# Designing a minibinder for a protein adenylyltransferase

The target is a protein adenylyltransferase from Methanobacteriaceae, or possibly one domain of it. Its site is mostly helical, with aromatic and aliphatic side chains among lysines and arginines.

Target sequence: MSKAGLSAIFSMNWKKCVPARFMVLVKTVQLMKEPWRSYPILKNFLRHLYMFKDAVKFTQQIKDIDRILSVVLFGSVARGEYDRESDVDILIIYSDKDPEIIKKINHLAPENFQILHLTLDDLAEEPTLAGALSGEGILLHGKPVTLSLSNEDLKSQMIIAYDTTDLERSIRSKLYRALYGGSSTYYKGGVKKKKIYPGILDKIKAKKLAKSVILVERHNAPEITKTLSYYHAKWKEIPVWTY

Starting minibinder, 94 residues: MSEAAKKALEEAEELRKKYKELAREAIKSSKSTREAMDRAEDLGDEMFAKGKEMFEKAIKEIPEEELEEFAERNKAIMKQGFQDVMQFLDEKSQ

Predicted starting complex, target first:
């Protein structure tokens, strides 16, 4: 990889991929008149900058491997909260897992990198990670950047985070059953019977990512938000694209 | 500018040059970006402590009407110090 090619990619991807709070840190480095008050800010800026550059360099070393769909930076570096003891958290999303590719990538990684190797199906089983990625993930490389024009392999989805703290307990329970389903018992002919009711998530194949957080195909999001509105819950929608 | 201000700026510049060479060697000899950053930070903390002490002593001897210019020029020396370290880290990253 040429120096000019790496530098151009780093500069373009860094500005495009860097969250707003990291850019605020850069502007804060424009110093007050007293240099000693700004030293801790400058020190922190340098550490974050060069850990971010290291993540980009690593990404450039592995980007040409076929199986890789995306490389995402997350965790404390993505949040701007990195310190000397922090790891650099990298998620690599694959079309399929190949143990030899994983071994090669782990061998290339600097010692302070923590690399998660997942497929899209694996990611669906990691709700805590999915929540962190939705709020702070930085795409370092991915077929969405290269494949933004190929919609057949990308799913347009919505993350819906809702808030029920203003609702009475009985209303919260009704909303929960409407979304996630439930069961009831009744008697017919003196015999106790149980009926299982599927929730809206089951019907539209949406997923509960975490408490009060739902992932749904974008065209089905109104089913969720109409239900939330009916019970007077508040919510936020975050459009995303997944493989 | 007074002789006190000129002397203090010369001392600040000599401190920067000393730590520039220390940082160059520490970064060059490092085995990883993390090690280079850790070493550069340790040297920066040391330079900061010495530079702060020198600044506090100097302002006692500098006429009040010169303090703003002195502080701005001292700030420029510190900024150059960070740019020196960034240059060495960029070279290491290649």
């Amino acid at each position: 990889m040429s120096k000019a090619g790496l530098s151009a990619i780093f500069s373009m991807n860094w500005k495009k991929c860097v969250p707003a709070r990291f850019m605020v840190l850069v502007k804060t480095v424009q110093l007050m008149k007293e240099p000693w008050r700004s030293y801790p800010i400058l020190k922190n800026f340098l550490r974050h900058l060069y850990m971010f550059k290291d993540a980009v360099k690593f990404t450039q070393q592995i980007k040409d491997i076929d199986r890789i769909l995306s490389v995402v930076l997350f965790g404390s570096v993505a949040r701007g909260e990195y310190d000397r003891e922090s790891d650099v958290d990298i998620l690599i999303i694959y079309s399929d897992k190949d143990p030899e590719i994983i071994k090669k990538i782990n061998h290339l990684a600097p010692e302070n990198f923590q690399i998660l190797h997942l497929t899209l199906d694996d990611l669906a089983e990691e709700p805590t990670l999915a929540g962190a990625l939705s709020g702070e993930g930085i795409l370092l490389h991915g077929k969405p950047v290269t494949l933004s024009l190929s919609n057949e392999d990308l799913k347009s989805q919505m993350i819906i985070a809702y808030d029920t703290t203003d609702l009475e307990r009985s209303i919260r329970s009704k909303l929960y059953r409407a979304l996630y389903g439930g069961s009831s018992t009744y008697y017919k002919g003196g015999v106790k019977k149980k009926k299982i009711y599927p929730g809206i998530l089951d019907k539209i194949k949406a997923k509960k990512l975490a408490k009060s957080v739902i992932l749904v195909e974008r065209h089905n999001a109104p089913e969720i938000t109409k239900t939330l509105s009916y019970y007077h819950a508040k919510w936020k929608e975050i459009p995303v694209w997944t493989y | 500018m007074s002789e006190a201000a000129k002397k203090a700026l010369e001392e600040a510049e000599e401190l920067r040059k000393k730590y520039k060479e220390l940082a160059r060697e520490a970064i060059k000899s490092s085995k990883s970006t993390r090690e280079a950053m850790d070493r550069a930070e340790d040297l920066g903390d040391e330079m900061f402590a010495k530079g702060k002490e020198m600044f506090e002593k100097a302002i006692k001897e500098i006429p009040e009407e010169e303090l703003e210019e002195f502080a701005e020029r001292n700030k420029a020396i510190m900024k150059q110090g960070f740019q020196d370290v960034m240059q060495f880290l960029d070279e290491k990253s290649q």

The binder meets this site with helices 2 and 3. All structures and effects on binding here are computed, so they are plausible estimates rather than measurements. Each step mutates the incumbent, the best binder so far.

## Charged contacts and the helix 3 surface

What is the verdict on Asp38Glu with Asp90Glu? Unfavourable, with much weaker predicted binding. Binder Asp38 forms salt bridges with target Arg47 and Arg84, while binder Asp90 hydrogen-bonds to target Tyr50 and pairs with target Lys53. The variant cannot be placed reliably. Both mutations preserve charge, so side-chain length probably matters at one position or both.

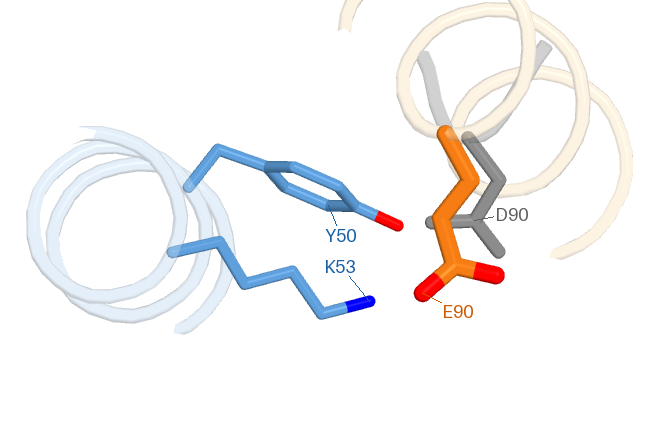
Asp90Glu, overlaid on the earlier pose beside target Tyr50 and Lys53, with the old side chain gray, the new orange and target residues blue. These views use one predicted model apiece and draw its polar contacts as dashes; the discussion ignores those that don't recur across predictions.

Can Glu72Lys be made without losing binding? Yes, predicted binding holds about steady, and the incumbent stays. Neither side chain at this helix 3 position keeps a lasting contact with the target, which may explain why charge reversal is tolerated even though the pose shifts.

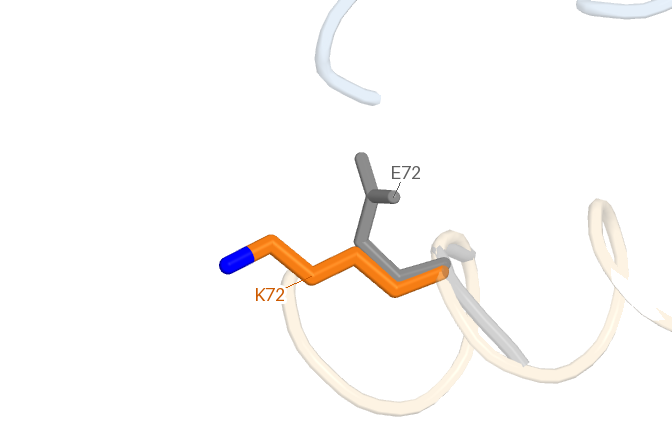
Glu72Lys, with the old binder overlaid on the new pose and no target residue near enough to draw.

## The middle of helix 2

What does Gly44Phe with Glu72Gln do to the interaction? It greatly loosens the modelled interaction. Binder Gly44 makes a backbone hydrogen bond to target Tyr39, whereas the variant has no dependable pose. Since binder position 72 tolerates lysine, phenylalanine is the likelier cause, though this step does not isolate it.

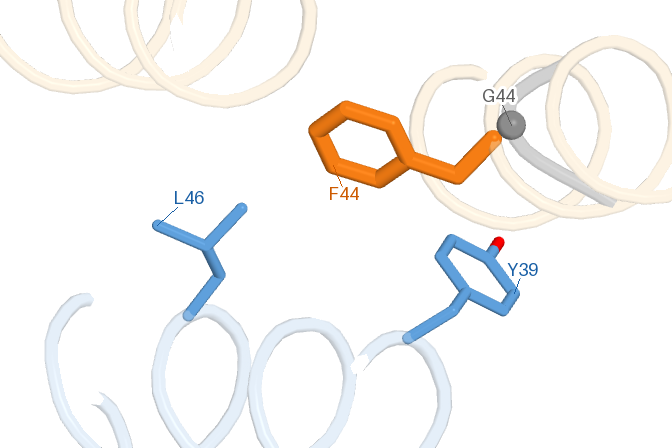
Gly44Phe, overlaid on the earlier pose beside target Tyr39 and Leu46.

Should Glu41Ile be considered a downgrade from the incumbent? Yes, a predicted downgrade. Binder Glu41 rests against target Lys43 and forms a salt bridge with target Arg47. With isoleucine, the binder's placement becomes uncertain, plausibly because a hydrocarbon cannot balance those positive charges.

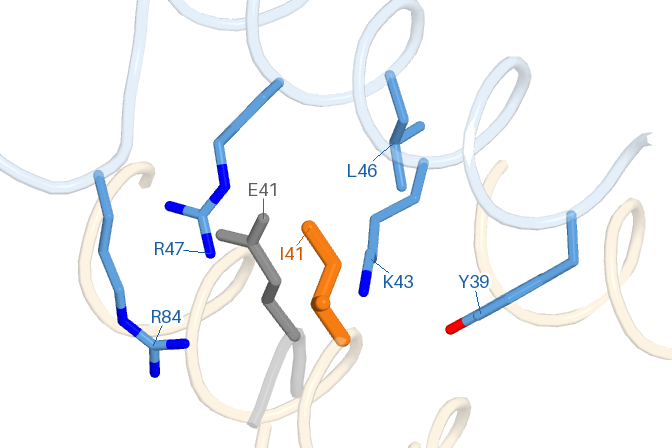
Glu41Ile among target Tyr39, Lys43, Leu46, Arg47 and Arg84.

## The ends of the interface

Does Ala71Gln make the binder less effective? No, it is predicted to bind more effectively and becomes the incumbent. The alanine, on helix 3, has no persistent target contact, while the longer glutamine just grazes target Lys33. So faint a contact does not fully explain the gain.

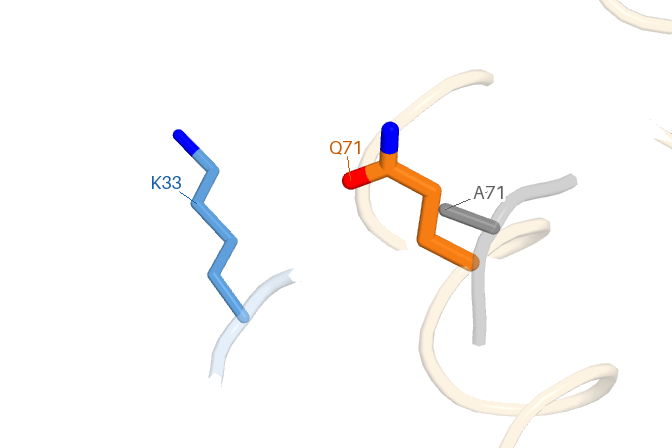
Ala71Gln beside target Lys33.

What is the verdict on Thr33Val with Met37Ser? Favourable: predicted binding improves, and both helix 2 mutations carry forward. Binder Thr33 lies against target Tyr50, Met51 and Asp54, hydrogen-bonding to the last; valine retains only the packing with Tyr50 and Asp54. Binder Met37 contacts target Leu46, Arg47 and Tyr50, whereas serine merely brushes target Arg47 and Met51. Meanwhile, binder Arg34 gains contact with target Met51. Less bulk may let the helix settle differently, but neither mutation can be credited alone.

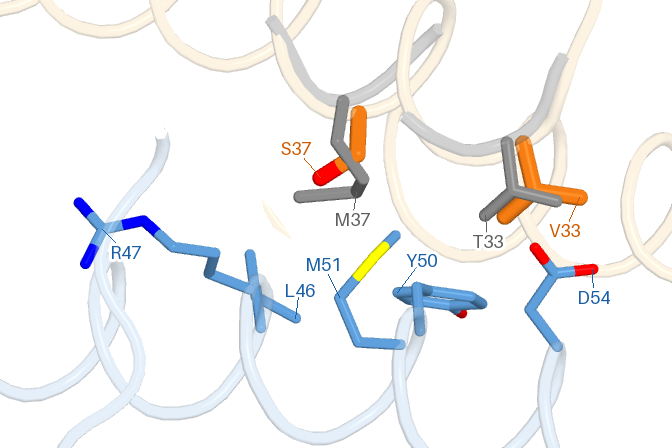
Thr33Val and Met37Ser with target Leu46, Arg47, Tyr50, Met51 and Asp54.

## Around target Tyr39 and Arg84

What does Gly44Leu do to the interaction? It is predicted to loosen it sharply. Leucine packs against target Tyr39 in place of glycine's backbone hydrogen bond. Binder Glu41 and Asp45 gain contacts nearby, but on helix 3, Phe82 leaves target Tyr39 and Leu46, and Met86 loses its backbone hydrogen bond to target Tyr50. Leucine may therefore disturb how the neighbouring helix sits.

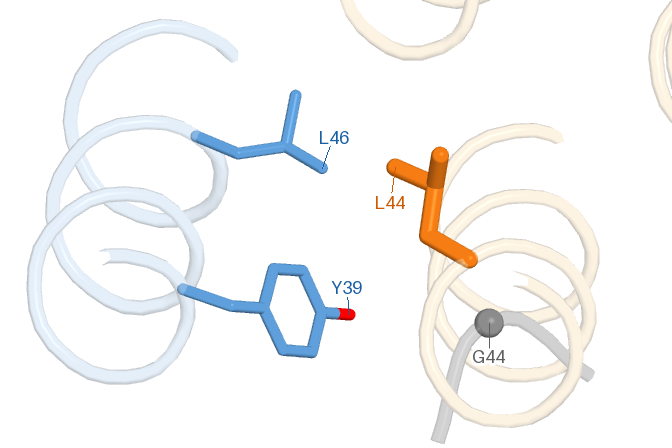
Gly44Leu beside target Tyr39 and Leu46.

Is Arg34Lys with Arg73Lys a downgrade? No, it is a computed upgrade and the new incumbent. Binder Lys34 keeps arginine's packing against target Met51 and Asn112, and restores a hydrogen bond to the backbone of target Arg84 seen in the starting design. Binder position 73 has no sustained target contact either way. The restored bond is a plausible reason, although the mutations are not tested separately.

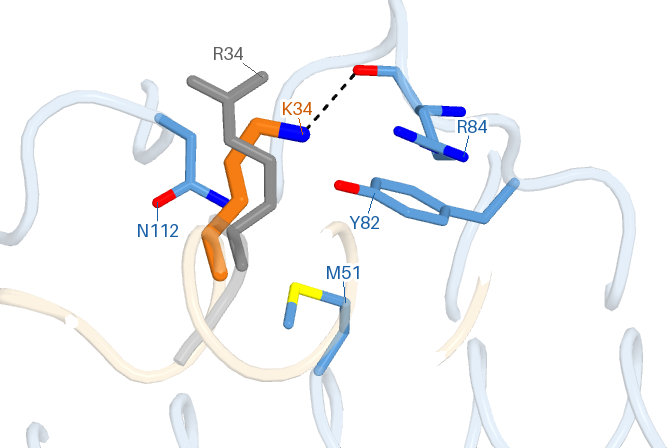
Arg34Lys with target Met51, Tyr82, Arg84 and Asn112.

## Around target Trp36 and Tyr50

Can Lys52Glu and Leu89Phe be made together without losing binding? No, binding is expected to drop steeply. Binder residue 52 still meets target Trp36, and binder residue 89 still meets target Tyr50. Binder Ser37 gains contact with that tyrosine, but binder Met86 and Asp90 lose their hydrogen bonds to it, and binder Gly44 loses its bond to target Tyr39. The new ring may upset the local fit, though the charge reversal could also contribute.

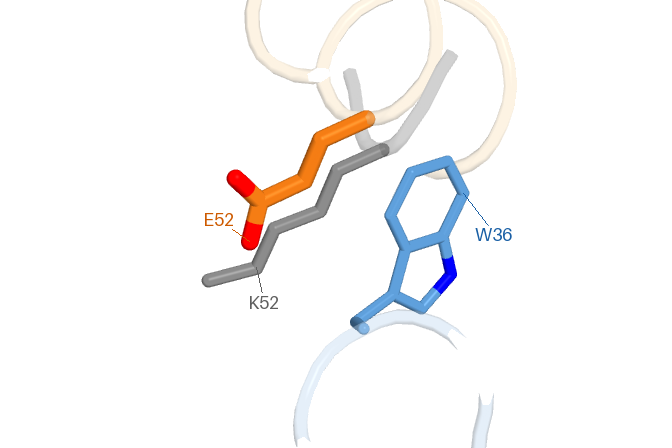
Lys52Glu beside target Trp36.

Does Phe48Thr with Ser93Glu make the binder less effective? Yes, far less effective in the prediction. Binder Phe48 nestles against target Trp36 and Tyr39, while binder Ser93 only skims target Tyr50, Lys53 and Lys57. No reliable pose emerges for the variant. Lost aromatic packing is the natural suspect, but the added glutamate cannot be cleared.

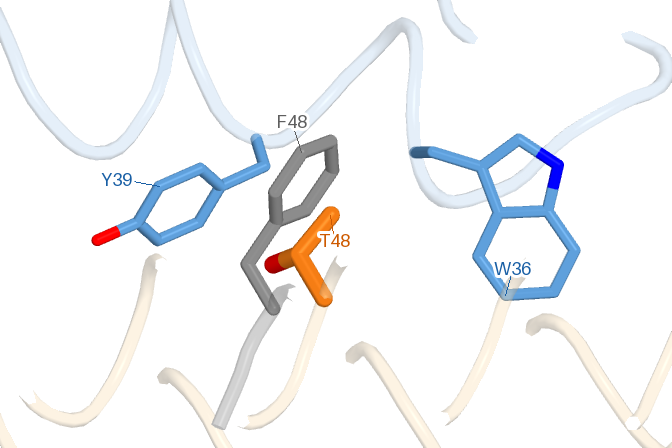
Phe48Thr beside target Trp36 and Tyr39.

What is the verdict on Leu89Trp? Unfavourable, with much weaker modelled binding. Tryptophan, like leucine, lies against target Tyr50, but distant contacts change. Binder Lys34 leaves target Met51, binder Gly44 loses its bond to target Tyr39, and binder Phe82 trades target Leu42 for Pro35. This suggests that accommodating a large ring here shifts the wider interface.

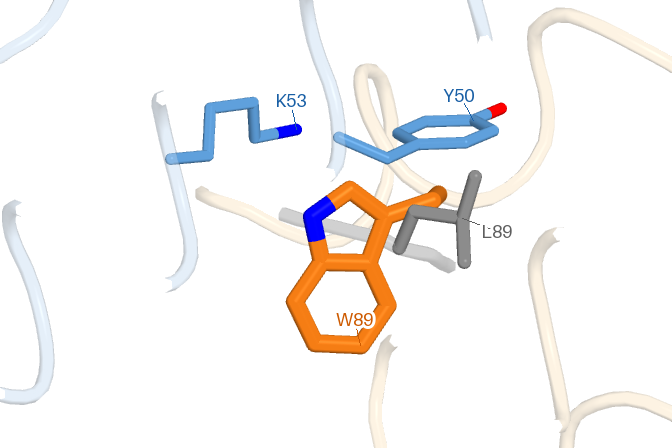
Leu89Trp beside target Tyr50 and Lys53.

## Target Tyr39 and the basic patch

Can Glu41Phe and Phe48Trp be combined without losing binding? No, predicted binding falls a long way. Binder Phe41 packs against target Lys43, Leu46 and Arg47 and makes a backbone hydrogen bond to target Tyr39, but gives up glutamate's salt bridges to target Arg47 and Arg84. Binder Trp48 keeps the aromatic contacts and adds target Pro35. Elsewhere in the binder, Val33 and Asp38 gain contacts and Gly44 loses its hydrogen bond. Extra packing apparently cannot replace the glutamate, though tryptophan may share the blame.

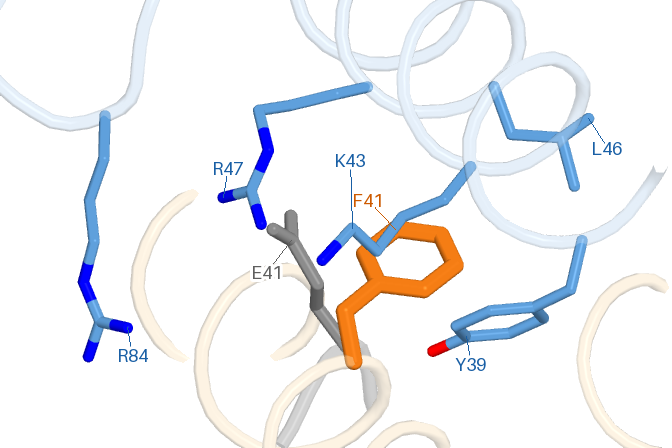
Glu41Phe among target Tyr39, Lys43, Leu46, Arg47 and Arg84.

What does Glu41Tyr with Asp90Gln do to the interaction? It severely loosens the computed interaction. The mutations remove the acids that pair with target Arg47, Arg84 and Lys53, and the binder's position becomes uncertain. Lost charge pairing is a likely explanation, with each mutation's share unknown.

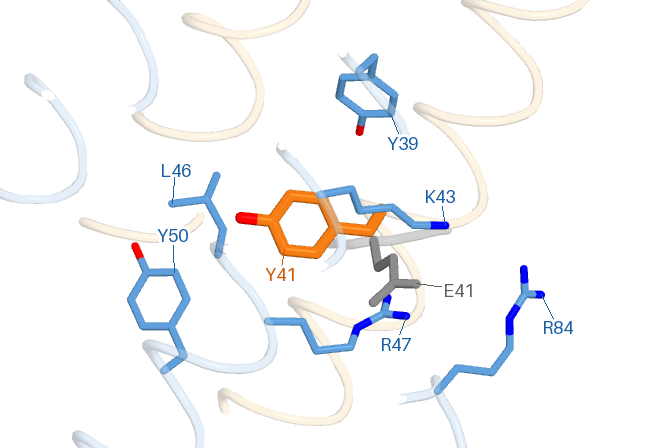
Glu41Tyr among target Tyr39, Lys43, Leu46, Arg47, Tyr50 and Arg84.

Should Gly44Gln be considered a downgrade? No, it is predicted to be essentially a lateral move, so the incumbent keeps glycine. Glutamine exchanges the backbone hydrogen bond to target Tyr39 for packing. Binder Phe48 trades target Trp36 for Pro35, and binder Lys75 trades target Pro35 for Leu31. Neither glycine nor its bond seems essential, and a flexible polar side chain may adapt where a bulky hydrophobic one cannot.

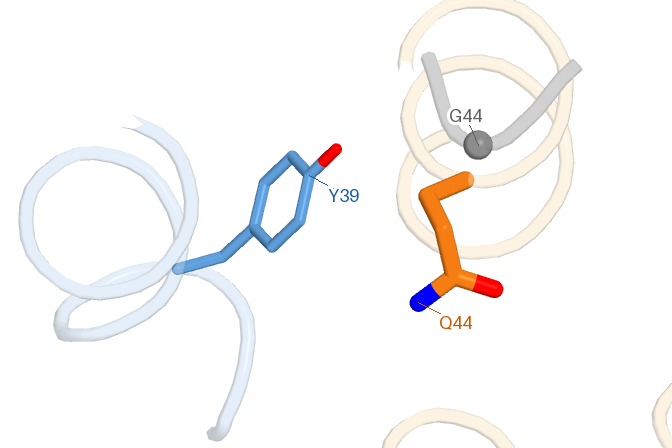
Gly44Gln beside target Tyr39.

Does Lys34Tyr with Asp45Met make the binder less effective? Yes, it is expected to be far less effective. Binder Lys34 contacts target Met51, Asn112 and the Arg84 backbone, while binder Asp45 hydrogen-bonds to target Tyr39 and pairs with target Lys43. The variant yields no trustworthy pose. Methionine cannot reproduce the acid's side-chain bonds, and tyrosine may fit poorly, so either could be responsible.

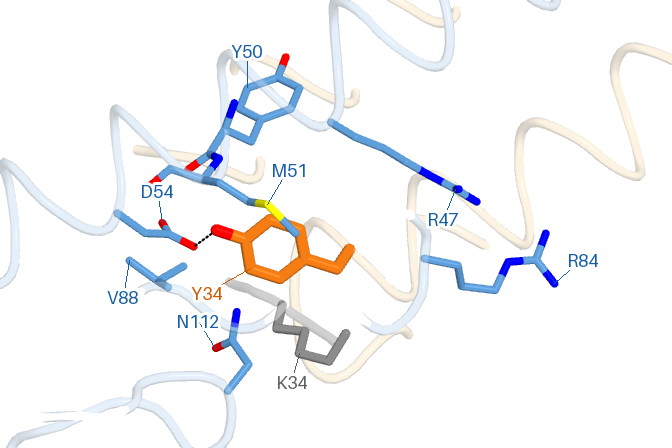
Lys34Tyr with target residues including Met51, Arg84 and Asn112.

## The whole interface

The best design carries Thr33Val, Arg34Lys, Met37Ser, Ala71Gln and Arg73Lys. It is predicted to bind far better than the start, with a confidently modelled interface.

Final sequence: MSEAAKKALEEAEELRKKYKELAREAIKSSKSVKEASDRAEDLGDEMFAKGKEMFEKAIKEIPEEELEEFQEKNKAIMKQGFQDVMQFLDEKSQ

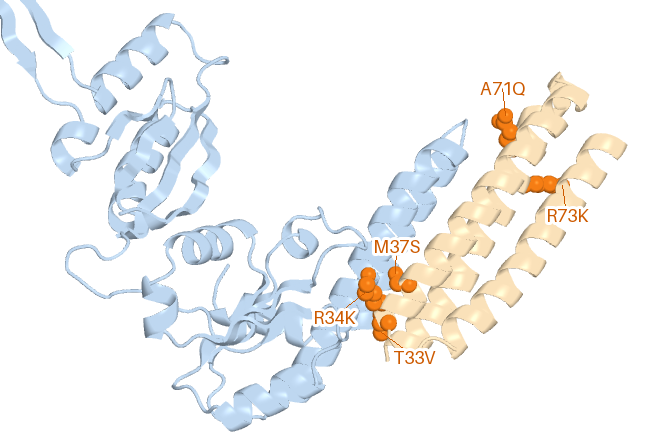
The final complex, with the target pale blue, the binder pale orange and side chains that differ from the start as orange spheres.

The predictions favour acids facing the target's basic residues: binder Asp38, Glu41, Asp42 and Asp45 against target Lys43, Arg47 and Arg84, and binder Asp90 against target Lys53. The evidence is most direct for Glu41. They also favour keeping the hydrophobic face, where binder Phe48, Phe55, Met78, Phe82, Met86 and Leu89 cover the target from Pro35 to Tyr50, although only positions 48 and 89 are tested.

At the binder's margins, they favour Gln71, Val33 together with the small Ser37, and Lys34 together with Lys73. They argue against hydrophobic or aromatic replacements at binder position 41, bulky hydrophobic residues at 44, large rings at 89, and lengthening both acids at 38 and 90.